Researcher: The target is a bacterial hemerythrin domain-containing protein: MEDPMCDHCGCREYPPIAELSADHVEILALAEQLATATRHGTPVDAAGRDRLRSLLEVHAAKEEVGLYPLLIAQMGEQADAYSHLEEEHRDIARAIDAGCFEHHAFYALQRHVEEEEEILFSSALFWFDGDTWDELEAVHRGLPSSPTDVG

The starting minibinder is: RLGADATVEVETADTPLLLHRRIVIRAGDERYLVHRIQQKGSSEVLLRIEVGGRILRAIVDRGRLTVSPDLDPDEVERAAAVAAVVERAERRRR

Co-folded model of the target and the binder:
């Protein structure tokens, strides 16, 4: 019995979490720009808003199709354990679509990201076995990594 | 059992809220892949140690080591030895 073939020290790396975390960094940066424009009453950068909306949609799909169901299955959670996070994805998307992103919406997004990184990511990193990581990676491969990765 | 020629390679994989280190320890013919995970502001450190197809899980909290109850005595000793190496490496980086 051997570990999967590895070319380098990174063969046990968990790319899906790194990918989701990078999504969080970019989503927060774009959302902050939108919140700042809203607070100052200045025109919203339409390209930035569109990029944020597309990035959020793909990111939410990775979580709702991959991470959340896998956590539920592997940790024995109730089926609705993360329904509040899914609802928050819809709330954030609606705020972006409305073209007005108030500071309370940005704060809610920050808390959403905090919960995922402090609770969900640490749980996945600590508990998931190799088969579970392979399944999550397959979900991510079936979706764009970000709007800029359409190659 | 970690020999005098053991090497330790540490890669930072932090997220905004997690201190995460991917650590490779090579000692003799053995290779350990360790994930060291700590929420920022927490004293609790989670260690996920992969060696020889096994996963050993341990928690270090303010110097106290707790291991999964299914580990046999040899595995407890290995987890403790790895925890000592990993925590020493982390102190040197500060």
């Amino acid at each position: 019995m051997e570990d999967p073939m590895c070319d380098h020290c990174g063969c046990r790396e968990y790319p899906p979490i790194a990918e989701l975390s990078a999504d969080h960094v970019e989503i927060l940066a774009l959302a902050e720009q939108l919140a700042t424009a809203t607070r100052h009453g200045t025109p919203v950068d339409a390209a930035g808003r569109d990029r944020l909306r597309s990035l959020l949609e793909v990111h939410a799909a990775k979580e709702e199709v991959g991470l959340y169901p896998l956590l539920i299955a592997q940790m024995g959670e109730q089926a609705d354990a993360y329904s509040h996070l899914e609802e928050e994805h819809r709330d954030i998307a609606r705020a972006i679509d409305a073209g007005c992103f108030e500071h309370h919406a940005f704060y809610a997004l920050q808390r959403h990201v905090e919960e995922e990184e402090e609770i969900l990511f640490s749980s996945a990193l600590f508990w998931f076995d190799g088969d579970t990581w392979d399944e999550l990676e397959a979900v991510h491969r079936g979706l764009p990594s970000s709007p800029t990765d359409v190659g | 059992r970690l020999g005098a020629d053991a090497t330790v390679e540490v890669e930072t994989a932090d997220t905004p809220l997690l201190l995460h280190r991917r650590i490779v320890i090579r000692a003799g013919d053995e290779r350990y892949l360790v994930h060291r995970i700590q929420q920022k502001g927490s004293s609790e450190v989670l260690l996920r140690i992969e060696v020889g197809g096994r996963i050993l899980r341990a928690i270090v909290d303010r110097g106290r080591l707790t291991v999964s109850p299914d580990l046999d005595p040899d595995e407890v000793e290995r987890a403790a030895a790895v925890a000592a190496v990993v925590e020493r490496a982390e102190r040197r980086r500060r």

Modeller: All structures and outcomes here are computed rather than measured, with each effect judged by comparing predicted interfaces.

Researcher: The first variant is T15S+H20F. The binder's Thr15, in a loop, hydrogen-bonds to target Glu117, and its His20, on strand 2, rests against target Leu125. What happens?

Modeller: The pair is predicted to be beneficial and becomes the reference. The binder shifts, and Ser15 has no steady partner, while Phe20 reaches both Leu125 and Tyr14 of the target. A nonpolar ring plausibly suits those neighbours, though this variant alone cannot divide the credit.

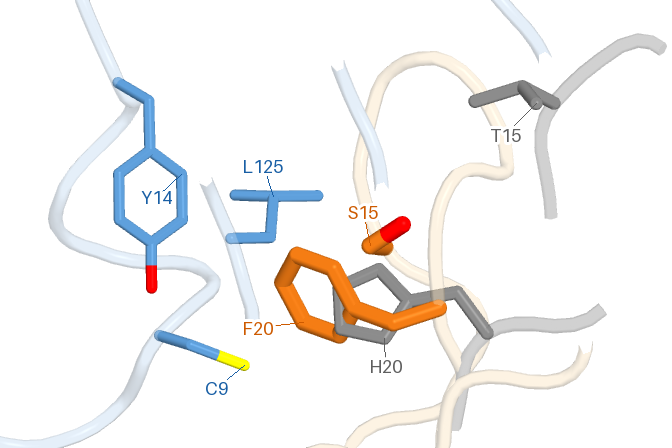
T15S+H20F near target Cys9, Tyr14 and Leu125, with the old binder laid onto the new pose, old side chains gray, new ones orange and target residues blue. Dashes in these pictures mark polar contacts in a single prediction; the discussion ignores those that don't recur across predictions.

Researcher: What about F20H, returning histidine to the binder position that meets target Tyr14 and Leu125?

Modeller: That is predicted to be deleterious, and the binder has no reliable placement. Since Ser15 is still present, this supports a contribution from Phe20, probably through its greater hydrophobicity. Phe20 stays.

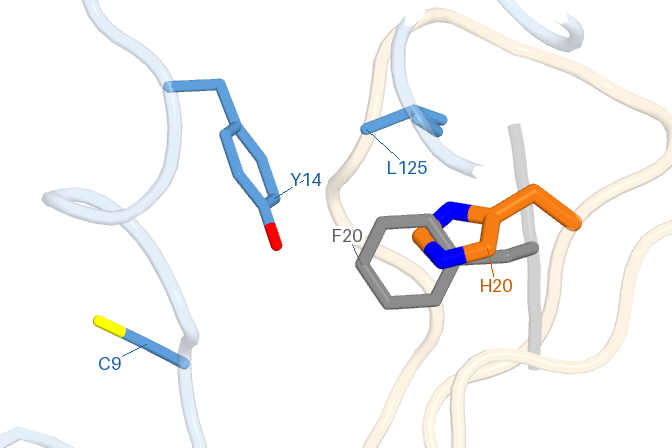
F20H with target Cys9, Tyr14 and Leu125.

Researcher: Binder Ala13 sits in a loop without steady target contact. How does A13I fare?

Modeller: The prediction is strongly deleterious, with no trustworthy docking, so Ala13 remains. The contacts don't explain it. A side chain branched close to the backbone might restrict the loop, but that is a guess.

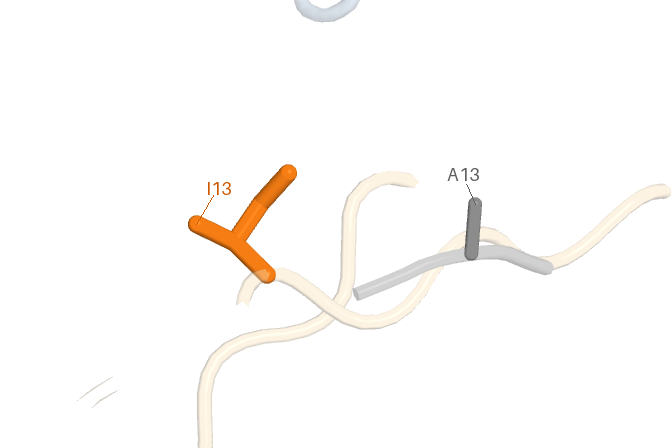
A13I laid onto the earlier design's pose, with no target residue close enough to draw.

Researcher: R57M+I59L alters the binder's strand 5. Arg57 lies against target Phe126 and Trp127 and hydrogen-bonds to their backbone, while Ile59 just grazes Phe126.

Modeller: Together they are predicted to be strongly deleterious, and neither is kept. The binder's position becomes uncertain. Methionine preserves much of arginine's length but cannot donate hydrogen bonds to backbone carbonyls. That is a likely cost, though I59L may contribute too.

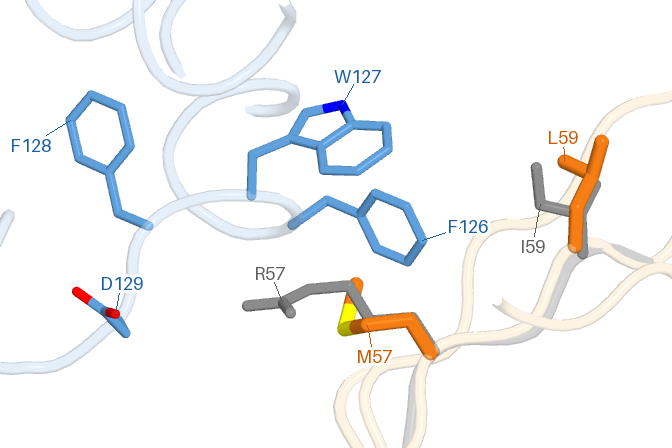
R57M+I59L laid onto the earlier design's pose, with target Phe126, Trp127, Phe128 and Asp129.

Researcher: And L33Y+I59L? Binder Leu33, on strand 3, has no steady contact in the reference, and Ile59 only brushes target Phe126.

Modeller: This pair is also predicted to be strongly deleterious, giving no dependable pose, and the reference stands. No obvious lost contact accounts for it. I59L appears in both pairs, which makes it suspect without isolating it.

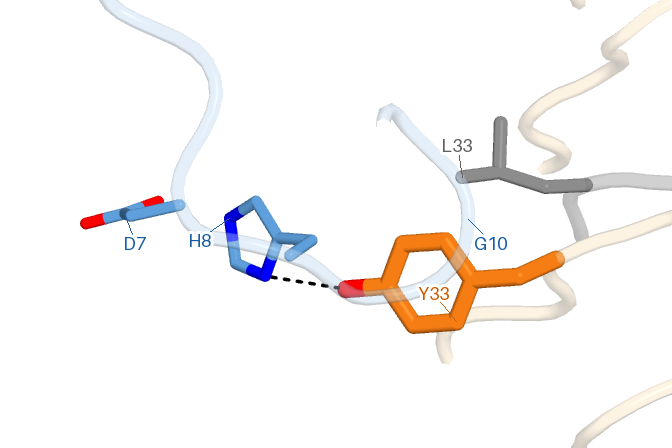
L33Y with target Asp7, His8 and Gly10.

Researcher: Next is Q39F, on strand 3. Binder Gln39 touches target Ile119 and hydrogen-bonds to its backbone, as well as to target Ser122 and Ser123.

Modeller: A strongly deleterious effect is predicted, and the complex loses any clear arrangement. Glutamine's amide can both donate and accept hydrogen bonds along this polar stretch of helix. Phenylalanine probably sacrifices those bonds while adding awkward bulk, so Gln39 is retained.

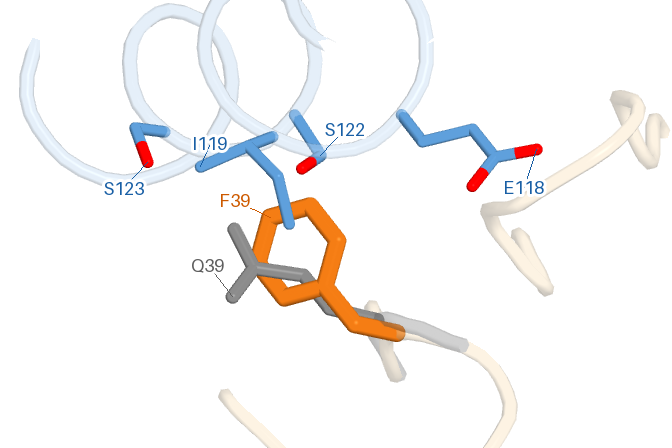
Q39F laid onto the earlier design's pose, with target Glu118, Ile119, Ser122 and Ser123.

Researcher: Binder Leu18, on strand 2, now has no steady target partner. What does L18V do?

Modeller: It is predicted to be strongly beneficial, and this variant becomes the reference. The pose shifts again, bringing Val18 against target Glu118. Binder Ser15 gains a hydrogen bond to Glu118, and binder Pro16 and Leu17 meet target Glu114. In exchange, binder Leu19 leaves target Phe121 and Leu125, and Phe20 leaves target Tyr14. Valine is shorter and favors strand geometry, so it may let the preceding loop settle against the target helix.

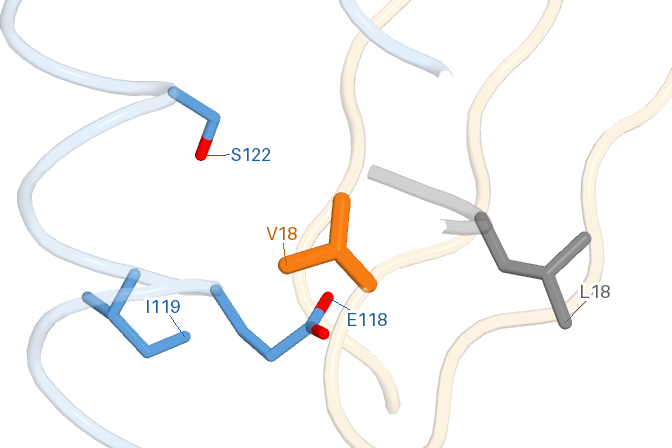
L18V with target Glu118, Ile119 and Ser122, the old binder laid onto the new pose.

Researcher: In that loop, binder Pro16 sits against target Glu114 and Glu118. What is the effect of P16W?

Modeller: Tryptophan is predicted to be strongly deleterious and is not adopted. No convincing pose emerges. Its large, mostly nonpolar ring system is probably hard to fit beside two charged side chains.

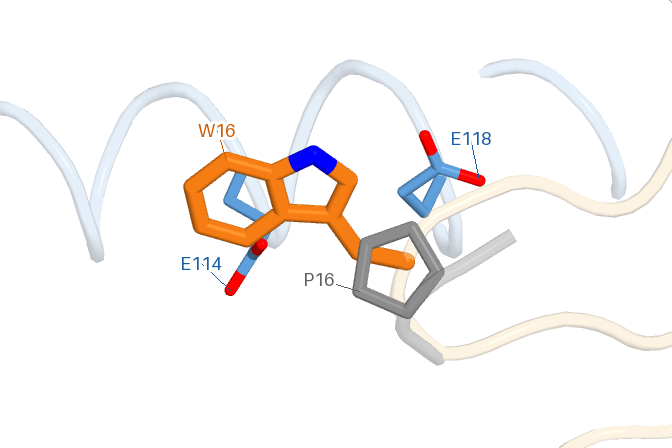
P16W laid onto the earlier design's pose, with target Glu114 and Glu118.

Researcher: And P16S, replacing the same proline beside target Glu114 and Glu118?

Modeller: This substitution is predicted to be beneficial and joins the reference. Ser16 hydrogen-bonds to both glutamates, and its backbone also bonds to Glu118, which binder Ser15 now rests against. Proline has neither a hydroxyl nor a backbone NH. Serine supplies both donors in little space, which likely suits this acidic patch.

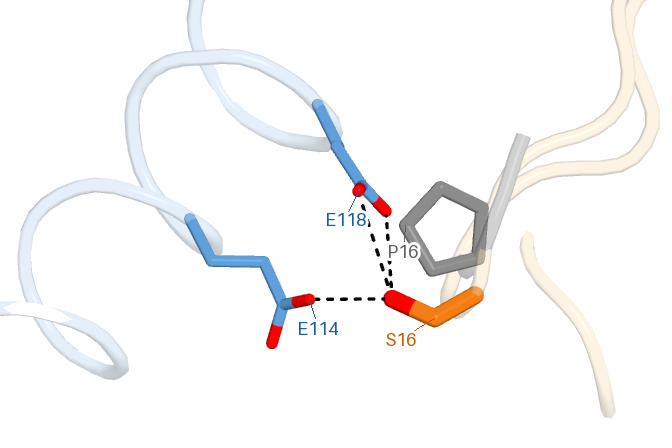
P16S with target Glu114 and Glu118.

Researcher: I37V shortens a binder side chain on strand 3 that only lightly touches target Ser122, Leu125 and Phe126.

Modeller: The predicted effect is strongly deleterious, so Ile37 stays. Val37 grazes only Ser122, and binder Phe20 loses its contact with target Leu125. Isoleucine's extra carbon may support the surrounding hydrophobic packing more than its faint contacts suggest.

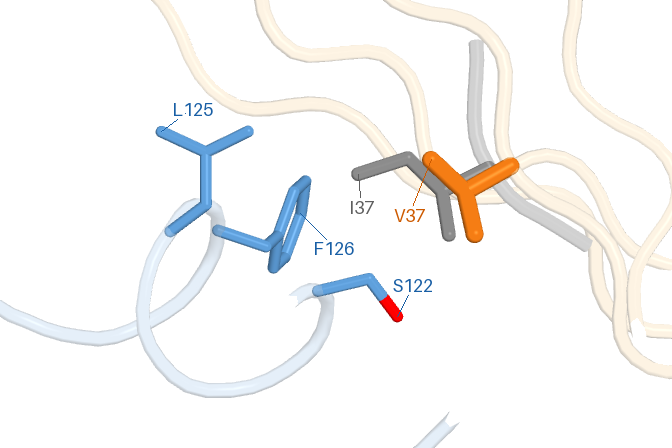
I37V with target Ser122, Leu125 and Phe126.

Researcher: Binder Ser15 leans on target Glu118 and hydrogen-bonds to it. How about S15H?

Modeller: That is predicted to be neutral, and the reference keeps serine. His15 still touches Glu118, but the side chains at binder positions 15 and 16 no longer hydrogen-bond to it. The backbone of binder Val18 gains a bond to that glutamate, which may compensate.

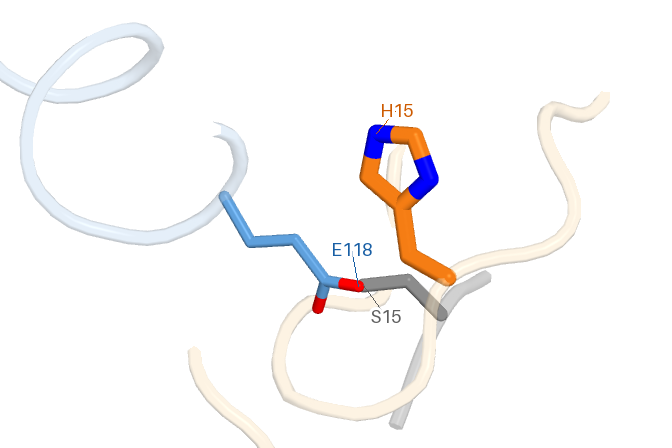
S15H with target Glu118.

Researcher: Binder Arg57 now lies against target Phe126 and hydrogen-bonds to the backbone of target Phe126 and Phe128. What does R57N give?

Modeller: It is predicted to be strongly deleterious, with no credible docking, and Arg57 remains. Asparagine can donate hydrogen bonds, but it is short and uncharged. This single substitution suggests that arginine's reach or charge matters where the target helix ends, since exposed carbonyls there tend to welcome a positive group.

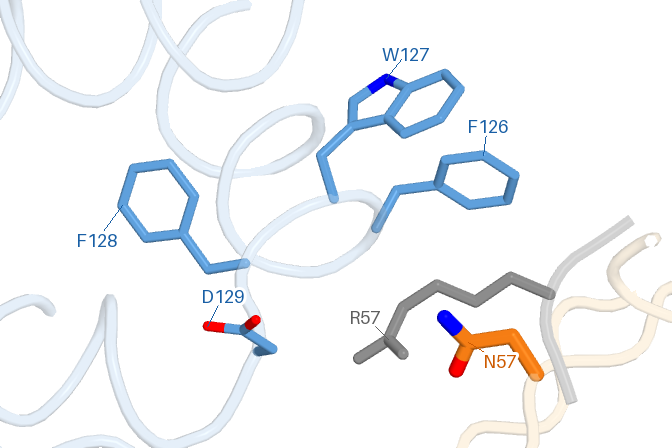
R57N with target Phe126, Trp127, Phe128 and Asp129.

Researcher: R57Y+A58Y replaces that same arginine, with its bonds to the target backbone, and binder Ala58, which only skims target Phe126.

Modeller: The two tyrosines are predicted to be strongly deleterious, and both are discarded. The pose is again unresolved. Tyrosine cannot reproduce arginine's charged group of donors, which fits the other changes at position 57, but added bulk at 58 could also be responsible.

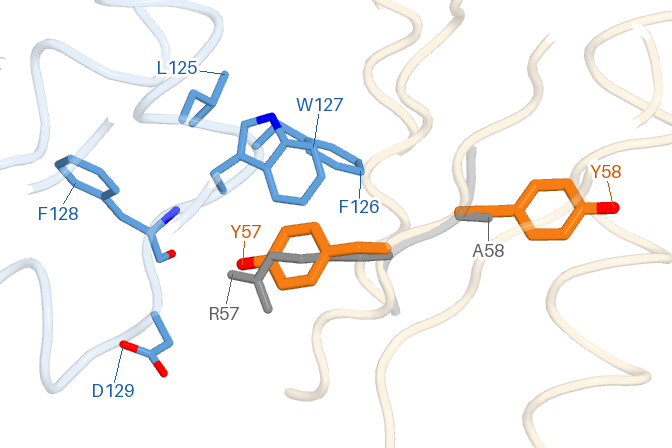
R57Y+A58Y laid onto the earlier design's pose, with target Leu125, Phe126, Trp127, Phe128 and Asp129.

Researcher: Consider F20H+Q39L. In the reference, binder Phe20 contacts target His8 and Leu125, and binder Gln39 contacts target Ile119.

Modeller: For this combination the prediction is strongly deleterious, leaving the reference unchanged. His20 touches target Cys9 instead of its former partners, while Leu39 maintains the Ile119 contact. Histidine at 20 was unfavorable before and may be again, but the share due to Q39L is unknown.

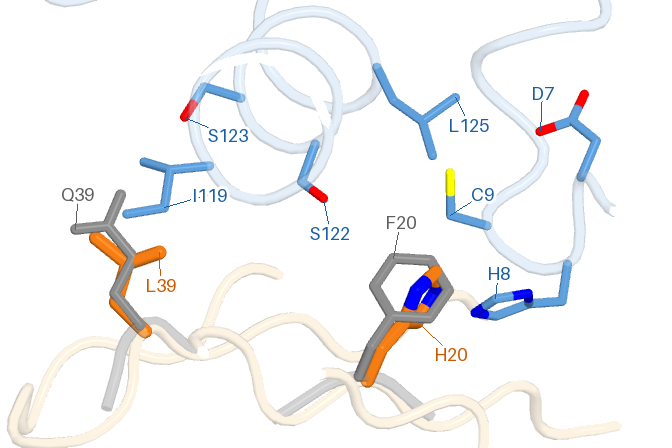
F20H+Q39L with target Asp7, His8, Cys9, Ile119, Ser122, Ser123 and Leu125.

Researcher: Binder Ala13 still lacks a steady contact. What happens with A13M?

Modeller: Methionine is predicted to be neutral and is not carried forward. It brushes target His8 and Cys9, while the side chain of binder Ser16 loses its bond to target Glu118. A flexible chain seems to fit here without adding much.

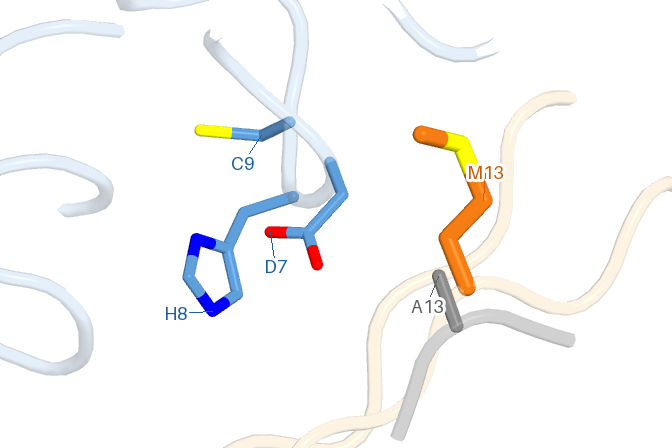
A13M with target Asp7, His8 and Cys9.

Researcher: And A13Q, putting a polar side chain in place of that same uncontacted alanine?

Modeller: A neutral effect is predicted here too, so Ala13 stays. Gln13 rests against target His8 and hydrogen-bonds to the backbone of target His8 and Cys9, while binder Ser16 again loses its side-chain bond to target Glu118. New hydrogen bonds need not bring a net gain. Tolerance of methionine and glutamine fits the idea that isoleucine's branching was the problem, although isoleucine was judged against an earlier reference.

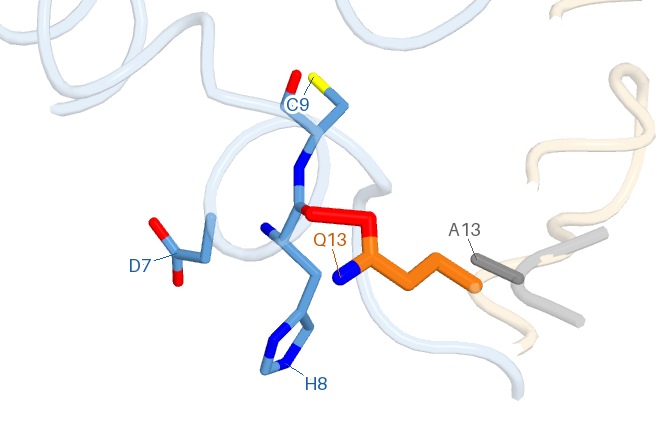
A13Q with target Asp7, His8 and Cys9.

Researcher: What about L17A+R48Y? Binder Leu17, in the loop, contacts target Glu114, Glu118 and Ile119, and its backbone bonds to Glu118. Binder Arg48, on strand 4, lies against target Leu125 and Phe126, hydrogen-bonding to target Tyr14 and the Leu125 backbone.

Modeller: The pair is predicted to be strongly deleterious and is not kept. No reliable complex results. Alanine removes most of leucine's packing surface, and tyrosine is unlikely to reproduce arginine's bridge between two parts of the target. Either loss could explain the result.

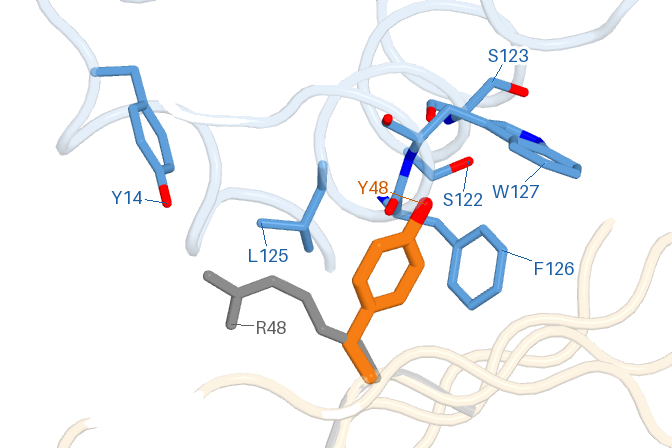
R48Y laid onto the earlier design's pose, with target Tyr14, Ser122, Ser123, Leu125, Phe126 and Trp127.

Researcher: How does F20L fare, given binder Phe20's contacts with target His8 and Leu125?

Modeller: It is predicted to be neutral, and Phe20 is retained. Leu20 meets target Cys9 instead, and the side-chain bond from binder Ser16 to target Glu118 disappears. Since leucine is tolerated and histidine is unfavorable, hydrophobicity probably matters more here than an aromatic ring.

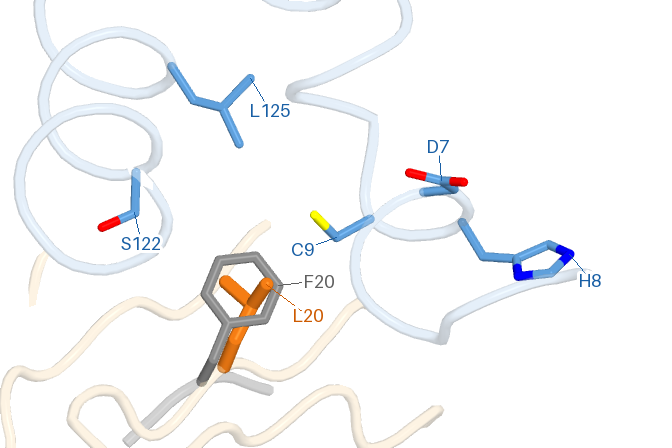
F20L with target Asp7, His8, Cys9, Ser122 and Leu125.

Researcher: Which design comes out best overall?

Modeller: The one carrying T15S+P16S+L18V+H20F, which is predicted to be far better than the start and has a confidently modelled interface. Its sequence is: RLGADATVEVETADSSLVLFRRIVIRAGDERYLVHRIQQKGSSEVLLRIEVGGRILRAIVDRGRLTVSPDLDPDEVERAAAVAAVVERAERRRR

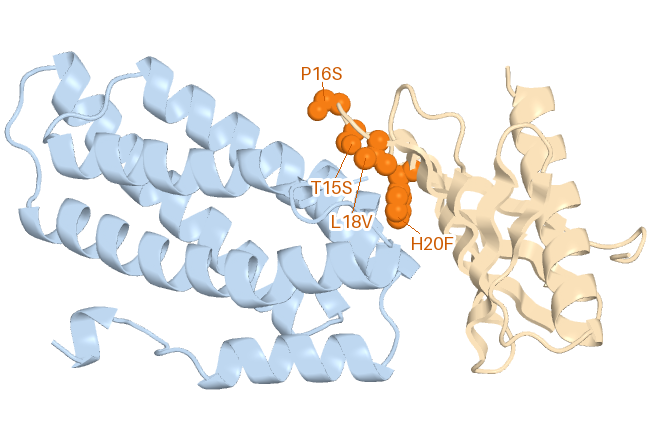
The final complex, with the target pale blue, the binder pale orange and the side chains that differ from the start as orange spheres.

Researcher: So what does this target want from a binder?

Modeller: At target Glu114 and Glu118, the predictions favor a binder loop offering hydrogen-bond donors, with a small polar serine at 16 and a compact valine just after the loop at 18. Binder position 15 accepts serine or histidine. Leu17 and Gln39 of the binder cover target Ile119, though Leu17 was never changed alone.

Around target Leu125 and Phe126, they favor hydrophobic binder side chains, with phenylalanine or leucine at 20 and isoleucine at 37. Binder His35, Leu46 and Ile59 add contacts there, with Ile59 also reaching target Trp127. Long, positively charged donors appear to suit the end of this helix. Binder Arg57 bonds to the backbone of target Phe126 and Phe128, and binder Arg48 links target Tyr14 to the Leu125 backbone, with the evidence clearer for Arg57.

On the binder, the predictions argue against tryptophan at 16, phenylalanine at 39, histidine at 20, isoleucine at 13, shortening Ile37 and replacing Arg57.